Antibody Fv design against the tRNA-binding domain of Listeria methionine–tRNA ligase

The target was the tRNA-binding domain of methionine–tRNA ligase from Listeria monocytogenes serotype 4b: DFDKIDLRVAEVKQVDKVKKADKLLCFQLDLGEGKLRQVLSGIAEFYQPEELIGKKVIVVSNLKPVKLRGLMSEGMILSGEKDGKLSVIEASSALPNGAKVK

The starting Fv, with heavy (H:) and light (L:) chains each numbered sequentially, was: VH: QVQLVESGGGVVRPGRSLRLSCAASGFTLGLSTMNWVRQAPGKGLEWVAYIVSFLRLIYYRDSVKGRFTISRDDSKNTLYLQMNSLRTEDTAVYYCARDASVLQLATDTDPPGSVWGLGTTVTVSS VL: DIVMTQSPLSLSVTPGEPASISCRSSQSLLNNQGYNFLDWYLQKPGHSPQLLIYLASDRASGVPDRFSGSGSGTEYTLKISRVEAEDVGVYYCMQEFSEPATFGQGTKLEIK

The predicted pose of the binder on its target:
């Protein structure tokens, strides 16, 4: 069952706050696909957009697009949370964009 | 079979509280966008609130913000709407609805589908 | 808030004839990814609403192909190629482009 989930390393190229959605960030991610993927994540309370640029994150890359109030999201960024602390799960900078995670 | 069943409606005086429940069967609430939509007697539809748990997102229409709270209990696969400080203008049939867009793998062949409950009636009058 | 205006508000149709319902938004529902965030619902008498069309033109699961949606930007149309008795009810357009999501006033479709 785990093998059905396609996890990839992605580099954060752009992050924007979403108008009228103060908990939501809109990411443009580089998975080595020749164009950026738009992915939404509800982590605005924990990050300013500037902090995220250039990070290598782990993305569930094989989801059907999810529509949400004027935006289409094409993946899910993995994060960890415990005791009210949240962080995105980061990959080593040595890994190329699009690297498979297993 | 995918099904949503609302309960908890009733007749109450202004200023009182009610909690609506929406029991889901045949799918997992936490992987779906869930909504509360209401319809006042003889009127059209009005969106109230939604929750997208996998994006950590909850939203309310302005007129209920601060008074209503949407939540879910994954162990019971049940969505809730806690309605405090009820006003006469909150009188409506309240529907629980699953959005057609659900979290699923691209290889999943099941088509996405919207699901609505039958509604539960809330009447706020003195 | 985005205002959704439906036309007509009431429609009386002979069975087997086509029907067309318009929905206009106070601002564009087309995003920069090329999607139009407009849905159509039918509420049959005594029933809860059911989704017919999403993203302006995509039919929901189980919806007959006599229903079609079109339009972009601020103008959208729902067409029924041949109206059947089971199609009676109130049709609503809804935008989900911007918070809060808003519905049109509804269009009541009746059989002549």
């Amino acid at each position: 069952d785990f093998d059905k989930i396609d996890l990839r390393v992605a580099e954060v190229k752009q992050v924007d706050k979403v108008k009228k959605a103060d908990k939501l960030l809109c990411f443009q991610l580089d998975l080595g696909e020749g164009k950026l993927r738009q992915v939404l994540s509800g982590i605005a309370e924990f990050y300013q957009p500037e902090e995220l640029i250039g990070k290598k994150v782990i993305v569930v890359s094989n989801l059907k697009p999810v529509k949400l109030r004027g935006l289409m999201s094409e993946g899910m960024i993995l994060s960890g949370e415990k005791d009210g602390k949240l962080s995105v799960i980061e990959a080593s900078s040595a890994l190329p964009n699009g690297a498979k995670v297993k | 079979q995918v099904q949503l069943v609302e309960s908890g409606g009733g007749v109450v005086r202004p200023g009182r509280s009610l909690r609506l429940s929406c029991a889901a069967s045949g799918f997992t609430l936490g992987l779906s966008t869930m909504n509360w939509v209401r319809q006042a007697p003889g009127k059209g539809l009005e969106w109230v609130a939604y929750i997208v748990s996998f994006l950590r997102l909850i939203y309310y229409r302005d007129s209920v913000k601060g008074r209503f709270t949407i939540s879910r209990d994954d162990s019971k696969n049940t969505l809730y709407l806690q309605m405090n400080s009820l006003r006469t203008e909150d009188t409506a049939v309240y529907y629980c609805a699953r959005d057609a867009s659900v979290l699923q793998l691209a290889t999943d062949t099941d088509p996405p589908g919207s699901v609505w409950g039958l509604g539960t009636t809330v009447t706020v009058s003195s | 808030d985005i205002v959704m205006t439906q036309s007509p508000l009431s429609l009386s149709v002979t069975p087997g004839e086509p029907a067309s319902i318009s929905c206009r938004s106070s601002q564009s529902l087309l995003n920069n990814q090329g999607y139009n965030f407009l849905d159509w619902y039918l509420q049959k008498p005594g029933h809860s609403p059911q989704l017919l069309i999403y993203l302006a033109s995509d039919r929901a699961s189980g919806v007959p192909d006599r229903f079609s949606g079109s339009g972009s930007g601020t103008e959208y149309t729902l067409k029924i190629s041949r109206v059947e008795a089971e199609d009676v009810g109130v049709y609503y357009c809804m935008q989900e482009f911007s918070e809060p999501a808003t519905f049109g006033q509804g269009t009541k479709l009746e059989i002549k």

All structures and effects on binding described here were computed, not measured.

Trial 1 swapped H:alanine 100 to asparagine, a slight upgrade to predicted binding. The alanine, in CDR-H3, had made no lasting contact with the target, whereas H:Asn100 formed a hydrogen bond with target Lys67. An amide can accept a hydrogen bond from lysine and a methyl group cannot, which may explain the gain. This design became the template, the running best on which further swaps were made.

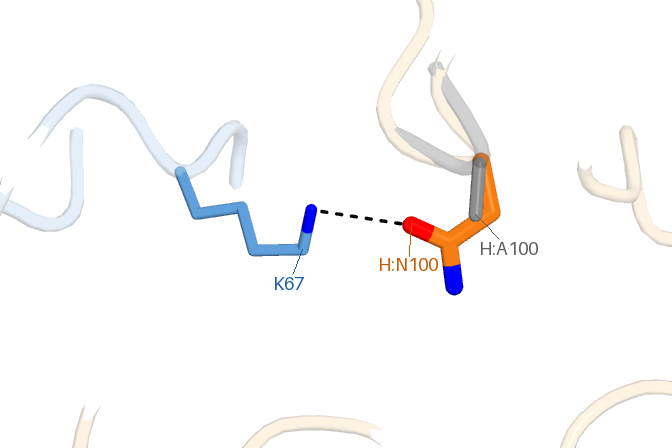
H:alanine 100 to asparagine beside target Lys67, with the old side chain gray, the new one orange and the target blue. Each close-up shows one of several predicted models, with close polar atoms joined by dashes; some don't hold up in repeat predictions, and the text doesn't count them.

Trial 2 combined H:leucine 57 to valine, H:valine 102 to asparagine, H:glutamine 104 to arginine and H:proline 111 to glutamate; relative to the template, modelled binding improved. In CDR-H2, H:Val57 lay against target Leu24 and Leu68, where the template's leucine had met only Leu68. Nearby H:Val52 and H:Leu55 also reached Leu68, suggesting that the shorter side chain let the loop settle onto this hydrophobic patch.

In CDR-H3, position 102 only grazed target Val66 before and after, and H:Glu111 lost the proline's faint contact with target Lys64. H:Arg104 kept the glutamine's packing and backbone hydrogen bond with Lys64, although it brought a like charge close. The trial could not separate the four swaps, and all entered the template.

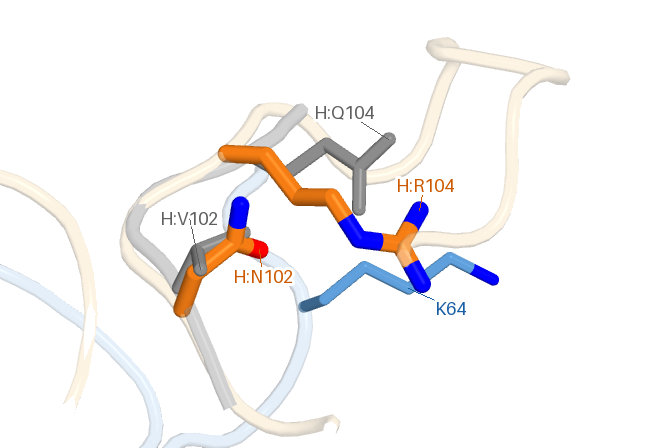
H:glutamine 104 to arginine and H:valine 102 to asparagine, with target Lys64.

Trial 3, L:asparagine 31 to phenylalanine, left the Fv a far weaker predicted binder. The asparagine, in CDR-L1, had hydrogen-bonded to the backbone of target Gly70. A phenyl ring cannot make that bond and needs more room, but L:Phe31 could not be placed reliably, so the structural cause remained uncertain. The template kept asparagine.

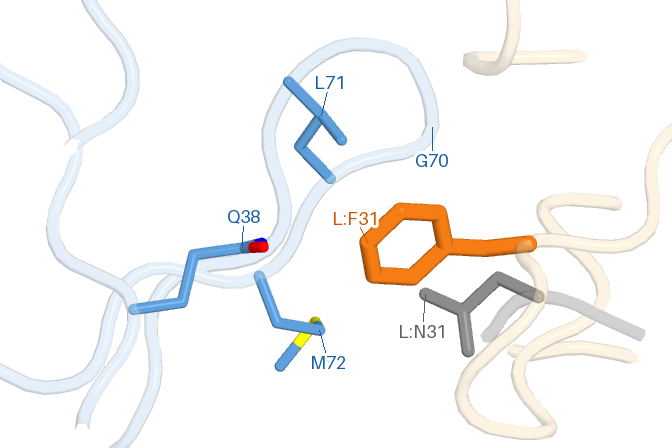
L:asparagine 31 to phenylalanine, with target Gln38, Gly70, Leu71 and Met72.

Trial 4 took H:tyrosine 50 to glutamate and counted as an upgrade to computed binding. The CDR-H2 tyrosine had rested against target Leu68 and Arg69. H:Glu50 instead formed a salt bridge with Arg69, as did L:Glu96, while H:Tyr59 picked up contact with Leu68. Pairing the arginine's charge was probably worth more than the ring's packing, especially with a neighbour covering the leucine. The swap was carried forward.

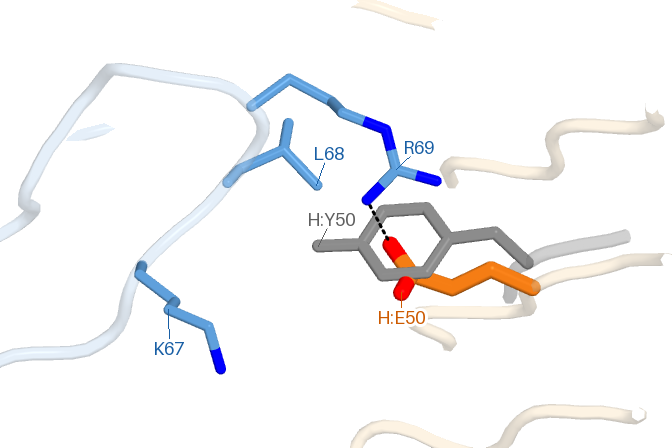
H:tyrosine 50 to glutamate, with target Lys67, Leu68 and Arg69.

Trial 5 was H:tyrosine 59 to glutamine; against the new template, predicted binding deteriorated. This CDR-H2 ring had spanned target Lys20, Leu68 and Arg69. Glutamine stayed against Arg69 and hydrogen-bonded to the Lys20 backbone, but gave up the other packing. The broad aromatic surface apparently mattered more than the polar contacts gained here and in CDR-H3, and the tyrosine stayed.

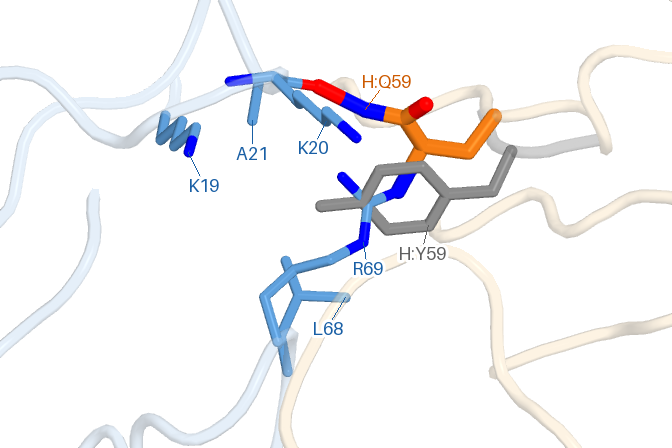
H:tyrosine 59 to glutamine, with target Lys19, Lys20, Ala21, Leu68 and Arg69.

Trial 6, L:serine 98 to tryptophan, left the Fv about as good a binder in the prediction. The CDR-L3 serine had only brushed target Arg69, and the tryptophan leaned on target Lys19. There was evidently room for a large ring, but contact with a flexible lysine may have offered little. The swap was not kept.

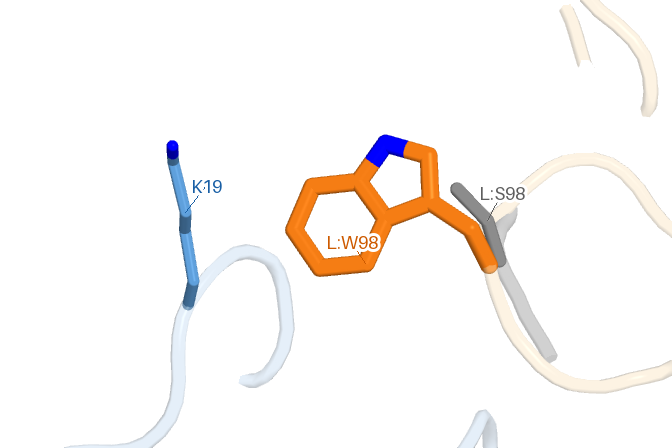
L:serine 98 to tryptophan, with target Lys19.

Trial 7 swapped H:leucine 55 to tryptophan, a roughly neutral change for modelled binding. The indole retained the leucine's contacts with target Leu24, Leu40 and Leu68 and extended to Val66 and Ser73. However, H:Val57 came off target Leu68 and H:Leu103 came off target Leu63, so the added bulk seemed to redistribute packing without improving it. Leucine remained.

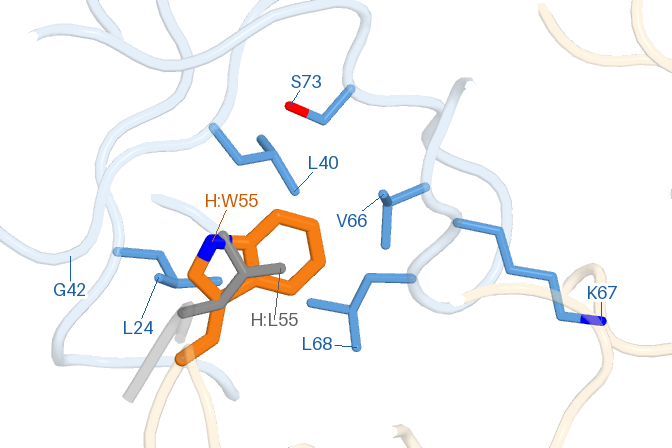
H:leucine 55 to tryptophan, with target residues including Leu24, Leu40, Val66, Leu68 and Ser73.

Trial 8 was H:leucine 103 to methionine; relative to the template, computed binding was essentially unchanged. This CDR-H3 side chain moved from target Leu63 to target Met76. Trading one hydrophobic partner for another plausibly came out even, and the template stood.

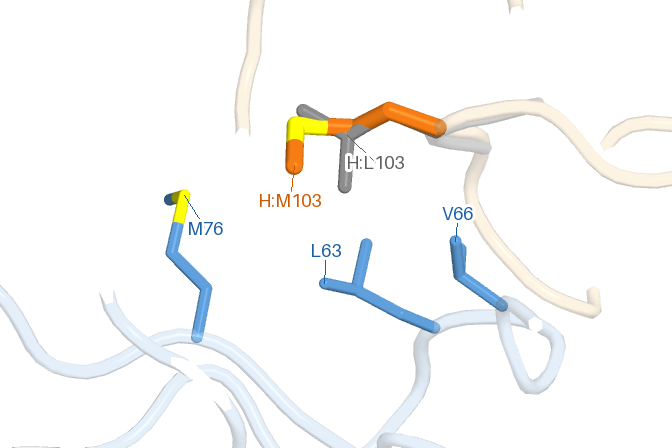
H:leucine 103 to methionine, with target Leu63, Val66 and Met76.

Trial 9, H:alanine 106 to glutamate, left predicted affinity about where it was. Both residues made a backbone hydrogen bond with target Asn62, and glutamate added packing along Asn62, Leu63 and Lys64 without forming a salt bridge. The position may have contributed mainly through its backbone. Alanine was retained.

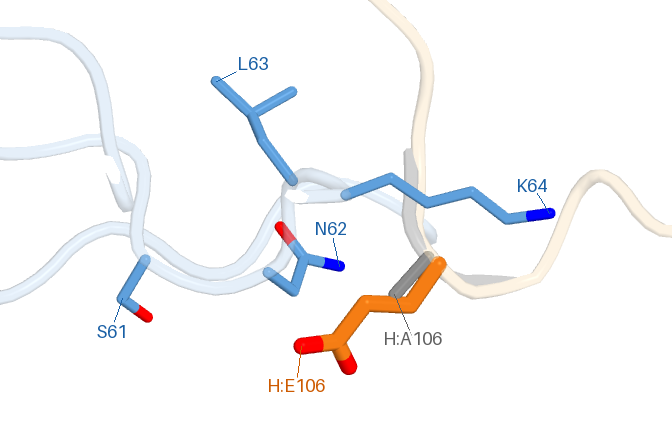
H:alanine 106 to glutamate, with target Ser61, Asn62, Leu63 and Lys64.

Trial 10 took L:alanine 101 to aspartate and counted as a downgrade to expected binding. The CDR-L3 alanine had scarcely reached target Arg69. Aspartate formed a salt bridge with it, but L:Glu96 lost its own, and L:Phe37 lost contact with target Lys67. With H:Glu50, L:Glu96 and L:Glu99 already around that arginine, another carboxylate probably competed with them and repelled them. The swap was dropped.

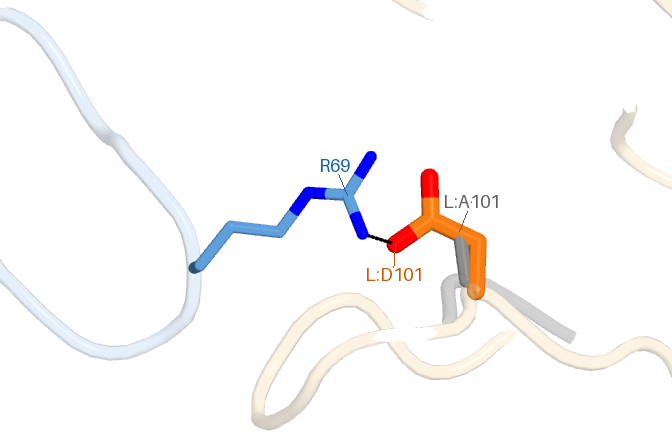
L:alanine 101 to aspartate, with target Arg69.

Trial 11 was L:glutamine 33 to asparagine; compared with the template, modelled binding held about level. The CDR-L1 glutamine had hydrogen-bonded to target Gln38 and the Met72 backbone and had lain against Met72, while the shorter amide only skimmed Gln38. Gains elsewhere, including a salt bridge from H:Arg56 to target Glu81, may have compensated, but the contacts did not clearly explain the tolerance. Glutamine stayed.

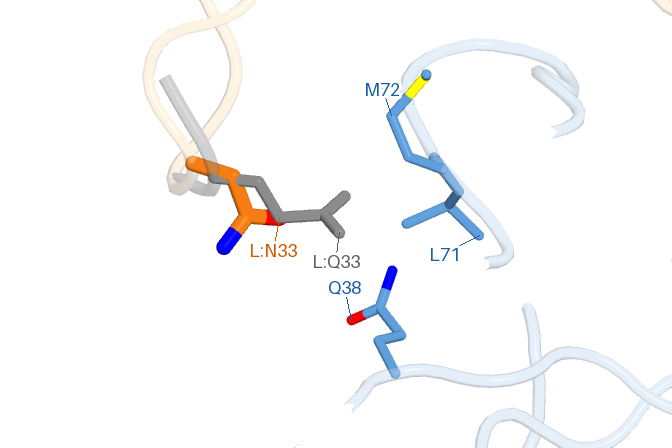
L:glutamine 33 to asparagine, with target Gln38, Leu71 and Met72.

Trial 12, H:valine 57 to leucine, left the Fv a much weaker binder by prediction. The restored leucine touched target Leu24 but not Leu68, and neighbouring H:Leu55 lost target Leu40. This reversal isolated one swap from trial 2 and showed that valine mattered in the current template. The longer side chain likely disturbed the seating of CDR-H2 on the hydrophobic patch. Valine was kept.

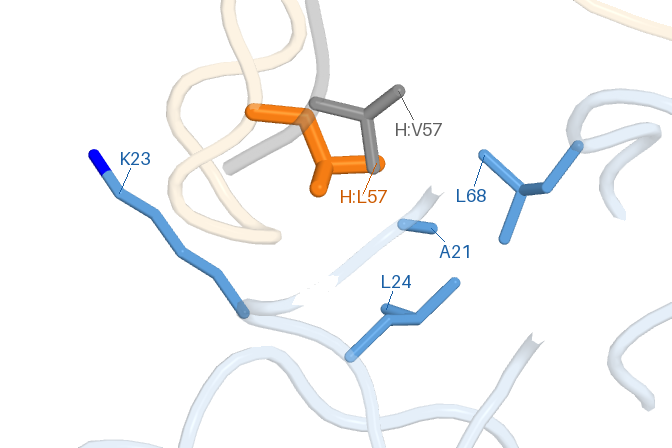
H:valine 57 to leucine, with target Ala21, Lys23, Leu24 and Leu68.

Trial 13 combined H:glutamate 50 to tyrosine, H:asparagine 102 to valine, L:glutamate 96 to aspartate and L:alanine 101 to proline, together a large downgrade to predicted binding. H:Tyr50 exchanged the salt bridge with target Arg69 for packing against Leu68 and Arg69, and H:Val102 remained marginal to target Val66. L:Asp96 preserved the salt bridges with target Lys67 and Arg69 and the backbone bond with Gly70, but no longer packed against Lys67. L:Pro101 rested on Arg69. Trial 4 suggested that losing H:Glu50 contributed, though no single swap could be assigned the whole drop. None was adopted.

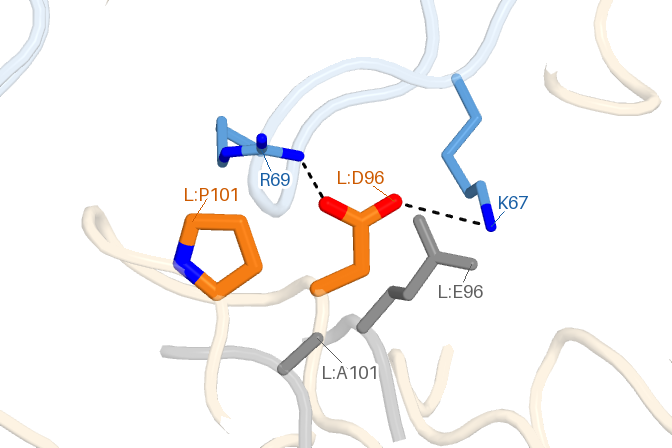
L:glutamate 96 to aspartate and L:alanine 101 to proline, with target Lys67 and Arg69.

Trial 14 combined H:glycine 30 to serine, H:arginine 104 to glutamine, H:alanine 106 to lysine and L:phenylalanine 97 to leucine; relative to the template, computed binding declined. Position 30, in CDR-H1, had no stable target contact in either form. H:Gln104, H:Lys106 and L:Leu97 kept the backbone hydrogen bonds with target Lys64, Asn62 and Gly70, respectively. H:Lys106 packed much as glutamate had in trial 9 but placed a positive charge near target Arg37. Repulsion was therefore a possible cause, although it was not tested alone. The template was unchanged.

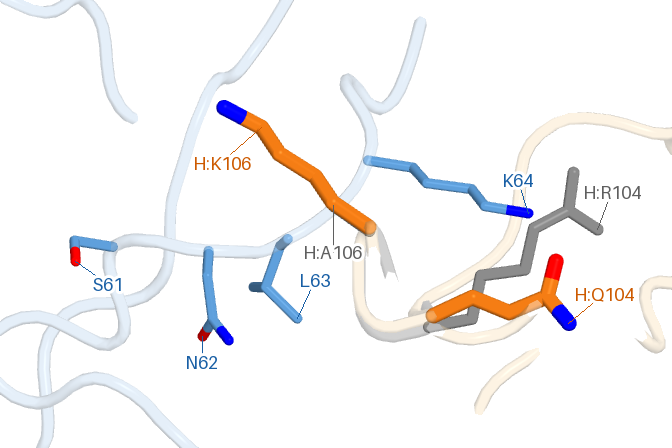
H:alanine 106 to lysine and H:arginine 104 to glutamine, with target Ser61, Asn62, Leu63 and Lys64.

The best design overall was the template from trial 4: VH: QVQLVESGGGVVRPGRSLRLSCAASGFTLGLSTMNWVRQAPGKGLEWVAEIVSFLRVIYYRDSVKGRFTISRDDSKNTLYLQMNSLRTEDTAVYYCARDNSNLRLATDTDEPGSVWGLGTTVTVSS VL: DIVMTQSPLSLSVTPGEPASISCRSSQSLLNNQGYNFLDWYLQKPGHSPQLLIYLASDRASGVPDRFSGSGSGTEYTLKISRVEAEDVGVYYCMQEFSEPATFGQGTKLEIK

It differed from the start by H:Glu50, H:Val57, H:Asn100, H:Asn102, H:Arg104 and H:Glu111. Its predicted binding was far better and its interface was confidently modelled, although the H:Asn100 hydrogen bond from trial 1 did not persist in it.

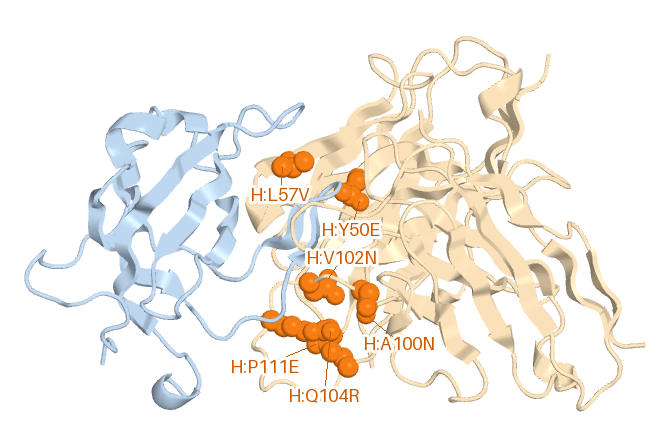
The final complex, with the target pale blue, the binder pale orange and side chains that differ from the start as orange spheres.

The predictions favored a binder built around the target stretch from Asn62 to Met72. Acidic side chains met its basic centre, with H:Asp99 and L:Glu96 at target Lys67, and H:Glu50, L:Glu96 and L:Glu99 at target Arg69. Around target Leu24, Leu40 and Leu68, they favored compact H:Val57, aromatic H:Tyr59 and a hydrophobic residue at H:55, where leucine and tryptophan served about equally. Small, polar L:Asn31 suited the target Gly70 backbone. Backbone hydrogen bonds from H:104, H:106, L:96 and L:97 survived side-chain swaps, while L:Tyr35 and L:Phe37 covered target Met72 but were never varied.

The predictions argued against a bulky ring at L:31, leucine at H:57, glutamine at H:59, a further acid at L:101 and, less certainly, a positive charge at H:106. Extra bulk at H:55 or L:98 brought new contacts but no predicted gain.